An aspartate in a helix, flanked in sequence by a threonine and a glutamate, marked the acid-rich site on the target, the addiction module toxin RelE from Bacteroidota. The binder was a nanobody of 120 residues. All structures and binding effects here came from model predictions, and experiments might show something different.

Target sequence: MKKQIEVALTDEADEFVEHLPPAVRKKIATAFEKTQAGHHGDWFKKLSSTEDLWEFRIDGPNHTYRLFAFWDSRGETETLVVCTHGLDKKTQKTPKADIAKAERIRRAYFS

Starting nanobody: EVQLVESGGGLVQAGGSLRLSCAASGFTFSLRPMTWYRQAPGKEREWVAAIFMSGRTEYADSVKGRFTISRDNSKNTVYLQMNSLKPEDTAVYYCNVGIIRSSGPRTDYWGQGTQVTVSS

This is the structural model for those sequences.
Amino acid sequence: MKKQIEVALTDEADEFVEHLPPAVRKKIATAFEKTQAGHHGDWFKKLSSTEDLWEFRIDGPNHTYRLFAFWDSRGETETLVVCTHGLDKKTQKTPKADIAKAERIRRAYFS
Amino acid sequence: EVQLVESGGGLVQAGGSLRLSCAASGFTFSLRPMTWYRQAPGKEREWVAAIFMSGRTEYADSVKGRFTISRDNSKNTVYLQMNSLKPEDTAVYYCNVGIIRSSGPRTDYWGQGTQVTVSS
Repeated sequence: MKKQIEVALTDEADEFVEHLPPAVRKKIATAFEKTQAGHHGDWFKKLSSTEDLWEFRIDGPNHTYRLFAFWDSRGETETLVVCTHGLDKKTQKTPKADIAKAERIRRAYFS
Repeated sequence: EVQLVESGGGLVQAGGSLRLSCAASGFTFSLRPMTWYRQAPGKEREWVAAIFMSGRTEYADSVKGRFTISRDNSKNTVYLQMNSLKPEDTAVYYCNVGIIRSSGPRTDYWGQGTQVTVSS
């Protein structure tokens, strides 16, 4: 039987989302809903330079927002997508510093 | 600051119904699962029901079919509809949210609780 996907946020990811414009928060919620429903698309993709990291990509009028994430499949009834932190940037390139930060948070989560 | 405030408890006869509410603030409510627990006198706090961001719900066996958890994201409120109440449902009911930390262990936040008393 297929496990339910649930999106969860760290305190840091939550703080990032709380300070975003209402329209962007709604787009994020929609992306989470689609991911939890098992849909695939451009809003949530694996980072090709990493083994374990994924990102939500949310476009606004003047900004591109990223939520870095990883999977936790250890649960019996659910699989989690855990968002580590967010990034508000104007470019398409994902900074190495944010990849390193997401990896550090992932390691702390599993330790 | 995370705050959870329960309300709606009271005294009710066996077979009756109550609806509990939990008003939440200090976090992005729509992006967090919410949970109800209860604690009877002299007993350990026990899990009752959970509702996830997807809308999926889970229930303890002792309340399944009688209790319904729901949420209203526009009001930052989670509810527990309790039907067919029994004396063993007598407890203080607590609302809970767990916050996953980027730098440490998960932190659970609790409301003050609301008393439910079911007389026979």

Both chains were numbered sequentially, without an antibody numbering scheme. In the starting model, the aspartate, target D11, met nanobody CDR3 residues I99 through S102. In CDR1, nanobody T28 and R32 bonded to target D14, while in CDR2, S54 and R56 engaged target E6. Each variant was made from the current lead, initially this design, and compared with it.

## Variant 1: G98P, S103D

With G98P and S103D in CDR3, predicted affinity was lower. Position 98 had no steady contact as either glycine or proline, and D103 only grazed target A108, where serine had made no lasting contact. Elsewhere, nanobody S54 lost its hydrogen bond to target E6, and I99 its packing on target D11. Proline may have constrained the loop, but the two effects could not be separated. The starting design remained the lead.

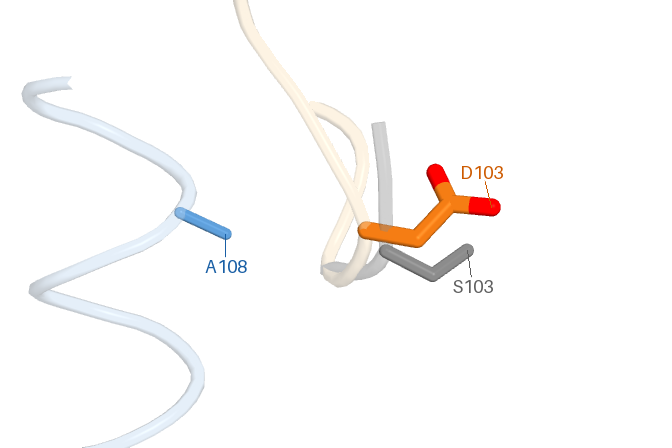
S103D near target A108, with the old side chain in gray, the new one in orange and target residues in blue. Here and below, any dashes link polar atoms that lie close in one sampled model; the description keeps to bonds found in a majority of the models.

## Variant 2: R56S

R56S in CDR2 was predicted to impair binding severely. The arginine had packed against target Q4 and formed a salt bridge with target E6, whereas the serine variant could not be placed reliably. Serine was probably too short to cover this strand. The mutation was dropped.

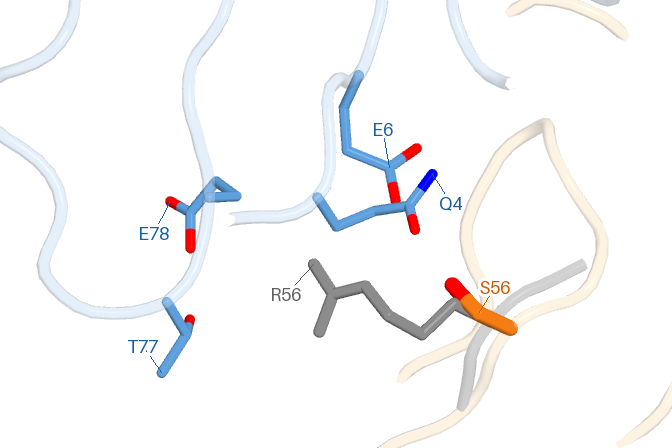
R56S laid onto the earlier design's pose, with target Q4, E6, T77 and E78.

## Variant 3: L31N, P33R, R106I

Combining L31N and P33R in CDR1 with R106I in CDR3 improved the modelled interface. L31 had rested on target L9, V17 and F32; asparagine instead hydrogen-bonded to target D14 and E18 and packed against D14. Positions 33 and 106 had lacked steady contacts, but R33 now formed a salt bridge with target E78, and I106 lay against target Y109.

Nanobody T28 gained packing on target D14 and E18 while losing its backbone hydrogen bond to D14. Nanobody M53 reached target L9, and R32 stopped packing on target L9 and D14. An amide and a positive charge suited the acidic surface, and isoleucine the aromatic ring, though none could be credited alone. All three were carried forward.

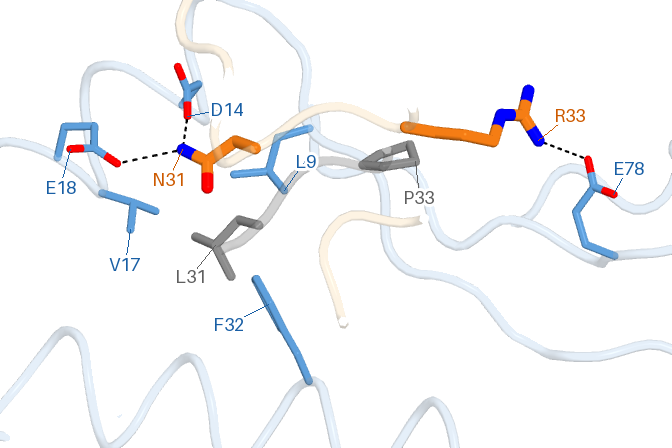
L31N and P33R with target L9, D14, V17, E18, F32 and E78.

## Variant 4: R101L, S102G, I106L

The modelled interaction became much weaker with R101L, S102G and I106L in CDR3. In the lead, R101 packed on target D11, S102 on target I105, and I106 on target Y109. The variant had no dependable pose. Removing a positive charge beside an aspartate or loosening the loop with glycine could each have contributed. None was kept.

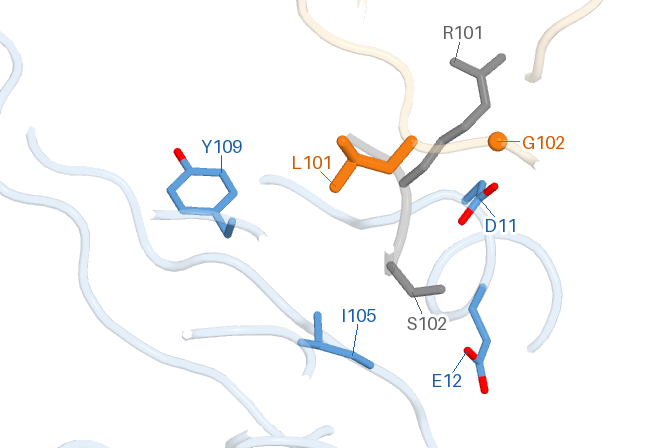
R101L and S102G laid onto the earlier design's pose, with target D11, E12, I105 and Y109.

## Variant 5: S102F, P105K

S102F together with P105K in CDR3 was expected to hurt greatly. Nanobody S102 had sat against target I105, and P105 had brushed target A108, Y109 and S111. No convincing complex emerged, so crowding by phenylalanine could not be distinguished from the loss of proline's rigidity. The lead was unchanged.

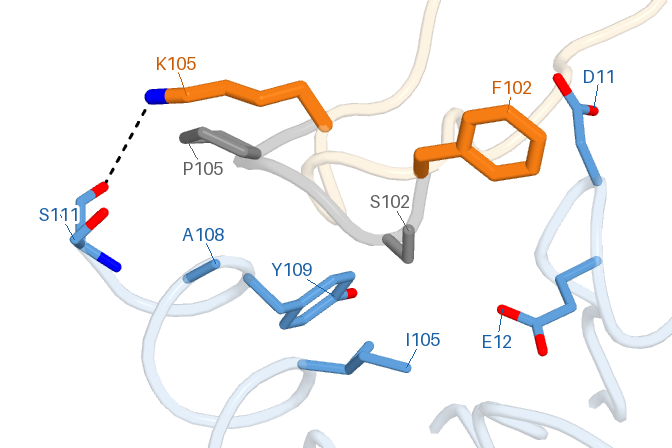
S102F and P105K with target D11, E12, I105, A108, Y109 and S111.

## Variant 6: S102L

S102L alone made predicted affinity far lower. Leucine might have seemed a natural partner for target I105, which the serine touched, yet the nanobody's placement became uncertain. The position may have had room only for a small side chain. Serine stayed.

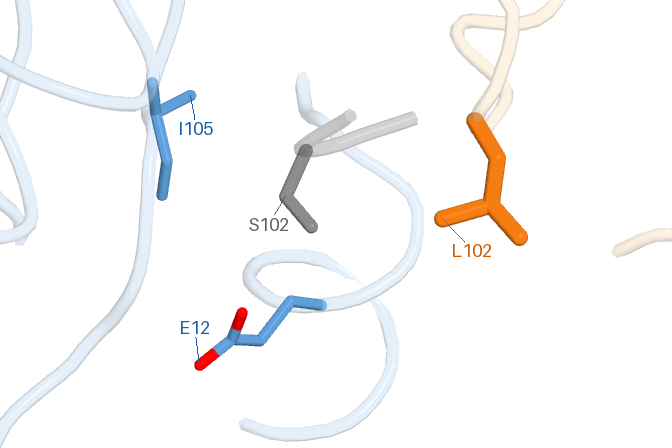
S102L laid onto the earlier design's pose, with target E12 and I105.

## Variant 7: S102T

With S102T, the modelled interface deteriorated sharply. Threonine kept serine's packing on target I105, added packing on target E12 and made a backbone hydrogen bond to target D11. However, nanobody N31 lost its hydrogen bond to target E18, and R101 its packing on target D11. The extra methyl group may have shifted a tight fit, although these contacts did not fully explain so large a decline. It was not adopted.

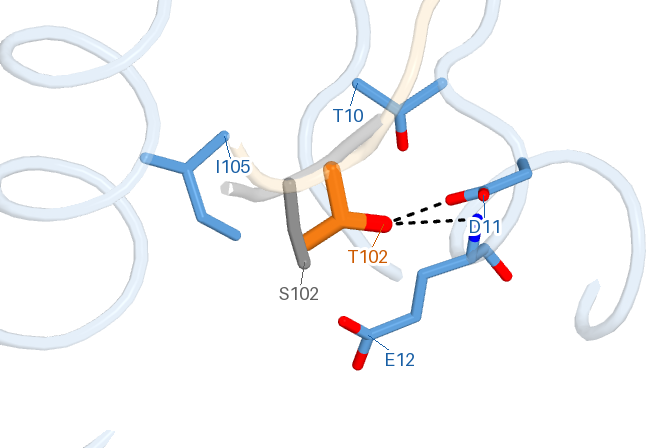
S102T with target T10, D11, E12 and I105.

## Variant 8: S102W

For S102W, the prediction was much weaker binding. Serine's contact with target I105 gave way to a complex with no reliable arrangement. This result for the bulkiest side chain was consistent with limited space at the position, and the lead kept its serine.

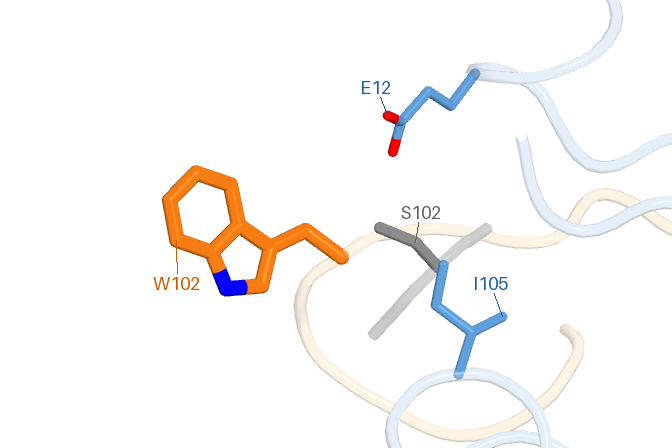
S102W laid onto the earlier design's pose, with target E12 and I105.

## Variant 9: R56L, E58S, G104T

R56L and E58S in CDR2, joined by G104T in CDR3, greatly weakened the modelled interaction. R56 had packed on target Q4 and E6 and paired with the charge of E6. E58 had only skimmed target T77, as G104 had target A108 and Y109. With the new pose unresolved, the loss could not be assigned to either loop. All three were discarded.

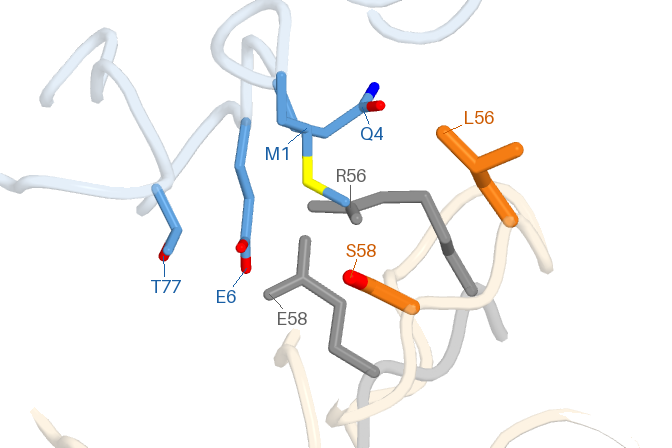
R56L and E58S with target M1, Q4, E6 and T77.

## Variant 10: I100G

Predicted affinity fell steeply with I100G in CDR3. The isoleucine had packed against target T10, V82 and Y109 while its backbone hydrogen-bonded to the backbone of target D11. The glycine variant found no trustworthy pose. Glycine could still make such a bond in principle, so the side chain probably mattered for filling the hydrophobic patch and steadying the loop. I100 was retained.

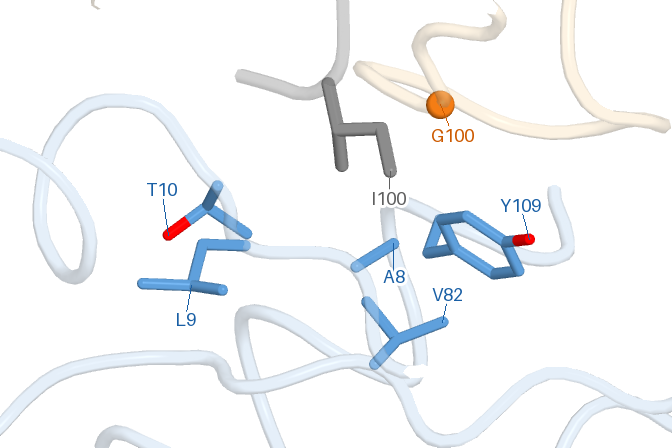
I100G with target A8, L9, T10, V82 and Y109.

## Variant 11: S103D

On its own, S103D in CDR3 was predicted to improve binding. Aspartate, like serine, made only glancing contact with target A108. Elsewhere, nanobody E58 gained a hydrogen bond to target T77, and S102 a backbone hydrogen bond to target D11, while N31 stopped packing on target D14 and R101 on target D11.

The benefit was probably indirect, perhaps through the shape of the loop. Variant 1 had included this mutation, but with G98P and on an earlier lead, so either difference could have explained the contrast. This variant became the current lead.

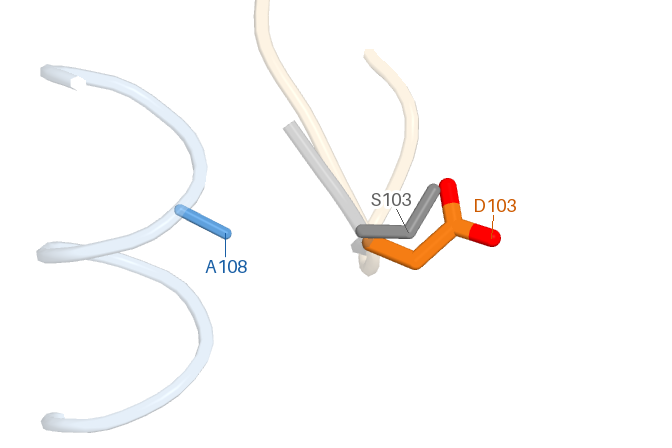
S103D beside target A108.

## Variant 12: G104V, P105V

G104V and P105V in CDR3 left the modelled interface much poorer. Both original residues had been at the fringe, G104 near target A108 and Y109, and P105 near those and S111. The variant could not be positioned with confidence. Such light contacts explained little, but adjacent branched side chains may have prevented the loop from turning as before. Neither was kept.

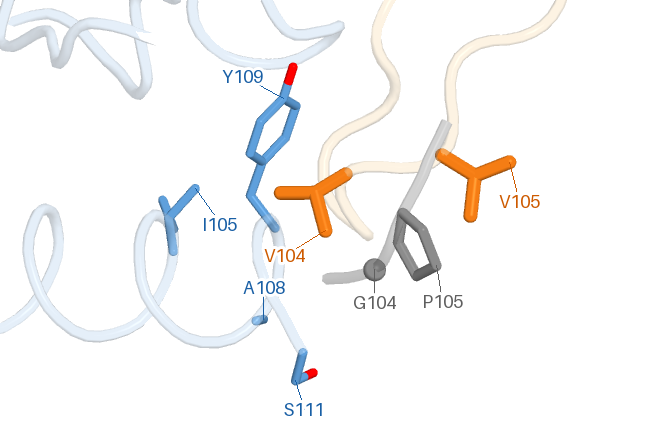
G104V and P105V with target I105, A108, Y109 and S111.

## Variant 13: I100T, P105I, I106L

The CDR3 mutations I100T, P105I and I106L were expected to hurt binding badly. I100 had packed on target L9, T10, V82 and Y109 and shared a backbone hydrogen bond with target D11. I106 had also leaned on target Y109, and P105 had lightly touched the same region. No credible pose remained. A smaller, more polar residue at 100 was a plausible cause, though it was not isolated. The lead stood.

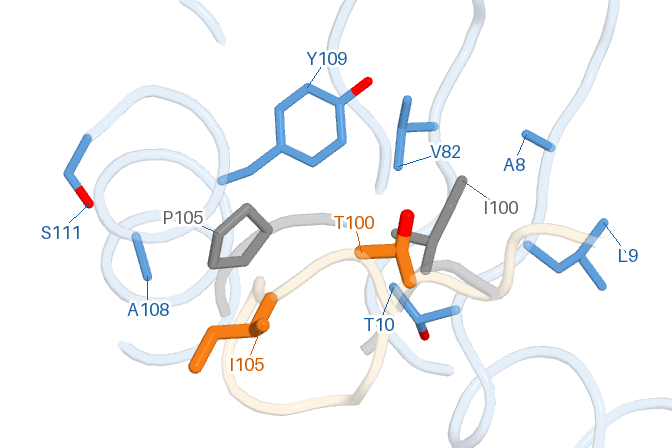
I100T and P105I with target A8, L9, T10, V82, A108, Y109 and S111.

## Variant 14: E58M, I100L

Predicted affinity was far lower for E58M in CDR2 with I100L in CDR3. E58 had hydrogen-bonded to target T77, despite lying near the like charge of target E78, and I100 had occupied the patch around target V82 and Y109. The variant's binding mode was uncertain. Any relief of repulsion may have been outweighed by losing the hydrogen bond or by leucine's different branching. Both were set aside.

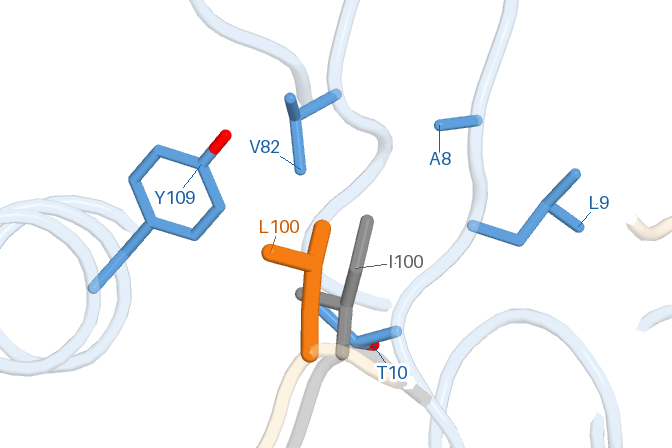
I100L laid onto the earlier design's pose, with target A8, L9, T10, V82 and Y109.

## Variant 15: R56K, G104E, I106V

With R56K in CDR2 and G104E and I106V in CDR3, the modelled interaction was far weaker. R56 had engaged target Q4 and E6, G104 had grazed target A108 and Y109, and I106 had packed on that tyrosine. No reliable complex was obtained. Keeping a positive charge at 56 did not suffice in this combination, but the CDR3 changes could have been responsible. None was carried forward.

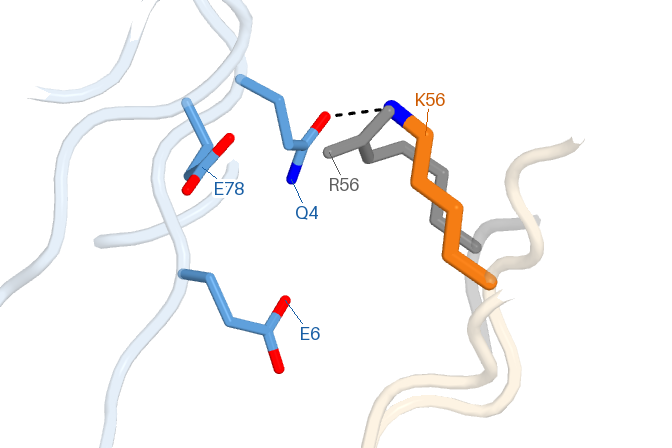
R56K with target Q4, E6 and E78.

## Variant 16: S54N, I106R

S54N in CDR2 and I106R in CDR3 were together predicted to impair binding. Serine's hydrogen bond to target E6 was replaced by faint asparagine contacts with target E33 and Q36. Arginine, restored at 106, hardly reached target Y109, on which isoleucine had packed.

Nanobody R33 moved its salt bridge from target E78 to E6, on which it also packed, and N31 regained packing on target D14. Nanobody M53 lost target V7 and L9. The gains apparently did not cover the losses, and the lead was retained.

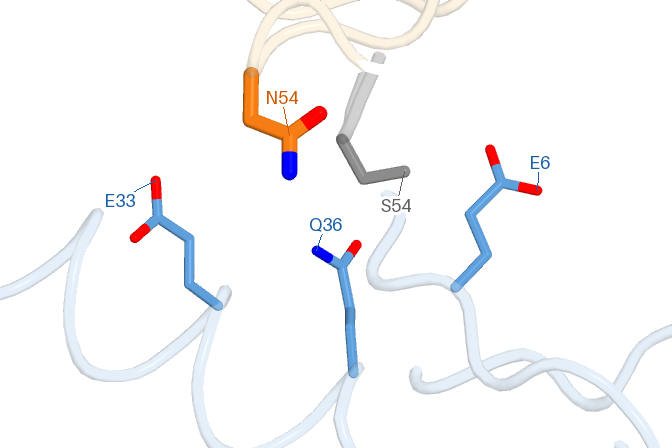
S54N with target E6, E33 and Q36.

## Variant 17: R56Y, P105G

With R56Y in CDR2 and P105G in CDR3, predicted affinity was higher. Tyrosine preserved the packing on target Q4 without arginine's salt bridge to target E6, and nanobody S54 gained a backbone hydrogen bond to that glutamate. Glycine gave up proline's light contacts with target A108, Y109 and S111. Nanobody R33 also lost its salt bridge to target E78, and M53 its packing on target L9 and F32.

With so much lost, the contacts only partly explained the gain. The ring may have supplied coverage that serine could not, or glycine may have relaxed CDR3. Both mutations were kept.

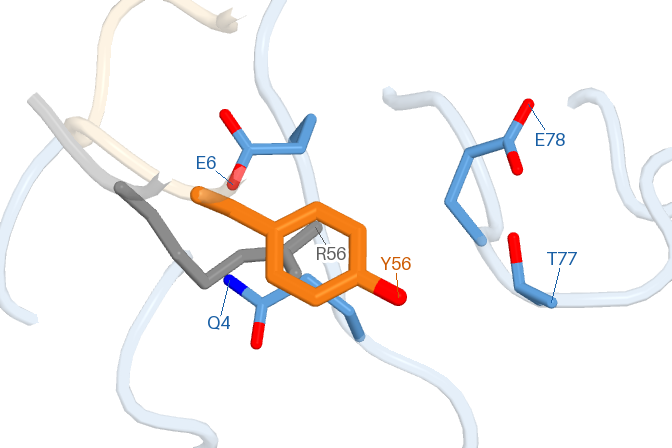
R56Y with target Q4, E6, T77 and E78.

## The resulting design

Variant 17 was the best design overall, carrying L31N, P33R, R56Y, S103D, P105G and R106I. Its interface was modelled with confidence, and its predicted binding was far better than that of the starting nanobody.

Final nanobody: EVQLVESGGGLVQAGGSLRLSCAASGFTFSNRRMTWYRQAPGKEREWVAAIFMSGYTEYADSVKGRFTISRDNSKNTVYLQMNSLKPEDTAVYYCNVGIIRSDGGITDYWGQGTQVTVSS

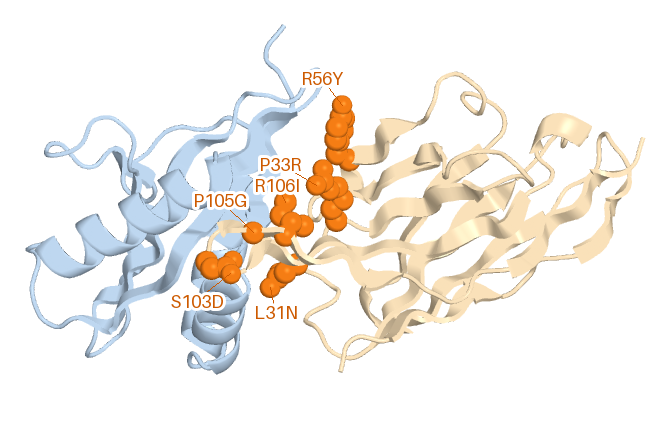
The whole final complex, with the target in pale blue, the binder in pale orange and side chains that differ from the start as orange spheres.

## What the predictions favored

In CDR3, the predictions favored isoleucine at 100, packed on target T10 and Y109 with a backbone hydrogen bond to target D11, and a small serine at 102, beside target D11 and E12. Aspartate at 103 was favored on the later lead, and isoleucine at 106 and glycine at 105 in combinations, although none held a steady contact in the final model.

In CDR1, target D14 was served by hydrogen bonds from nanobody T28 and N31 and a salt bridge from R32, which also bonded to the backbone of target L9. In CDR2, nanobody F52 packed on target E6 and E78, S54 hydrogen-bonded to target E6, and E58 to target T77. Position 56 appeared to need a large side chain against target Q4, but not necessarily a charged one.

The clearest changes to avoid, by these predictions, were enlarging nanobody S102, stripping the side chain from I100 and shrinking position 56 to serine. Every variant that replaced G104 or E58, or put another residue at 100, also fared far worse in the models, though apart from I100G these changes always came with other mutations.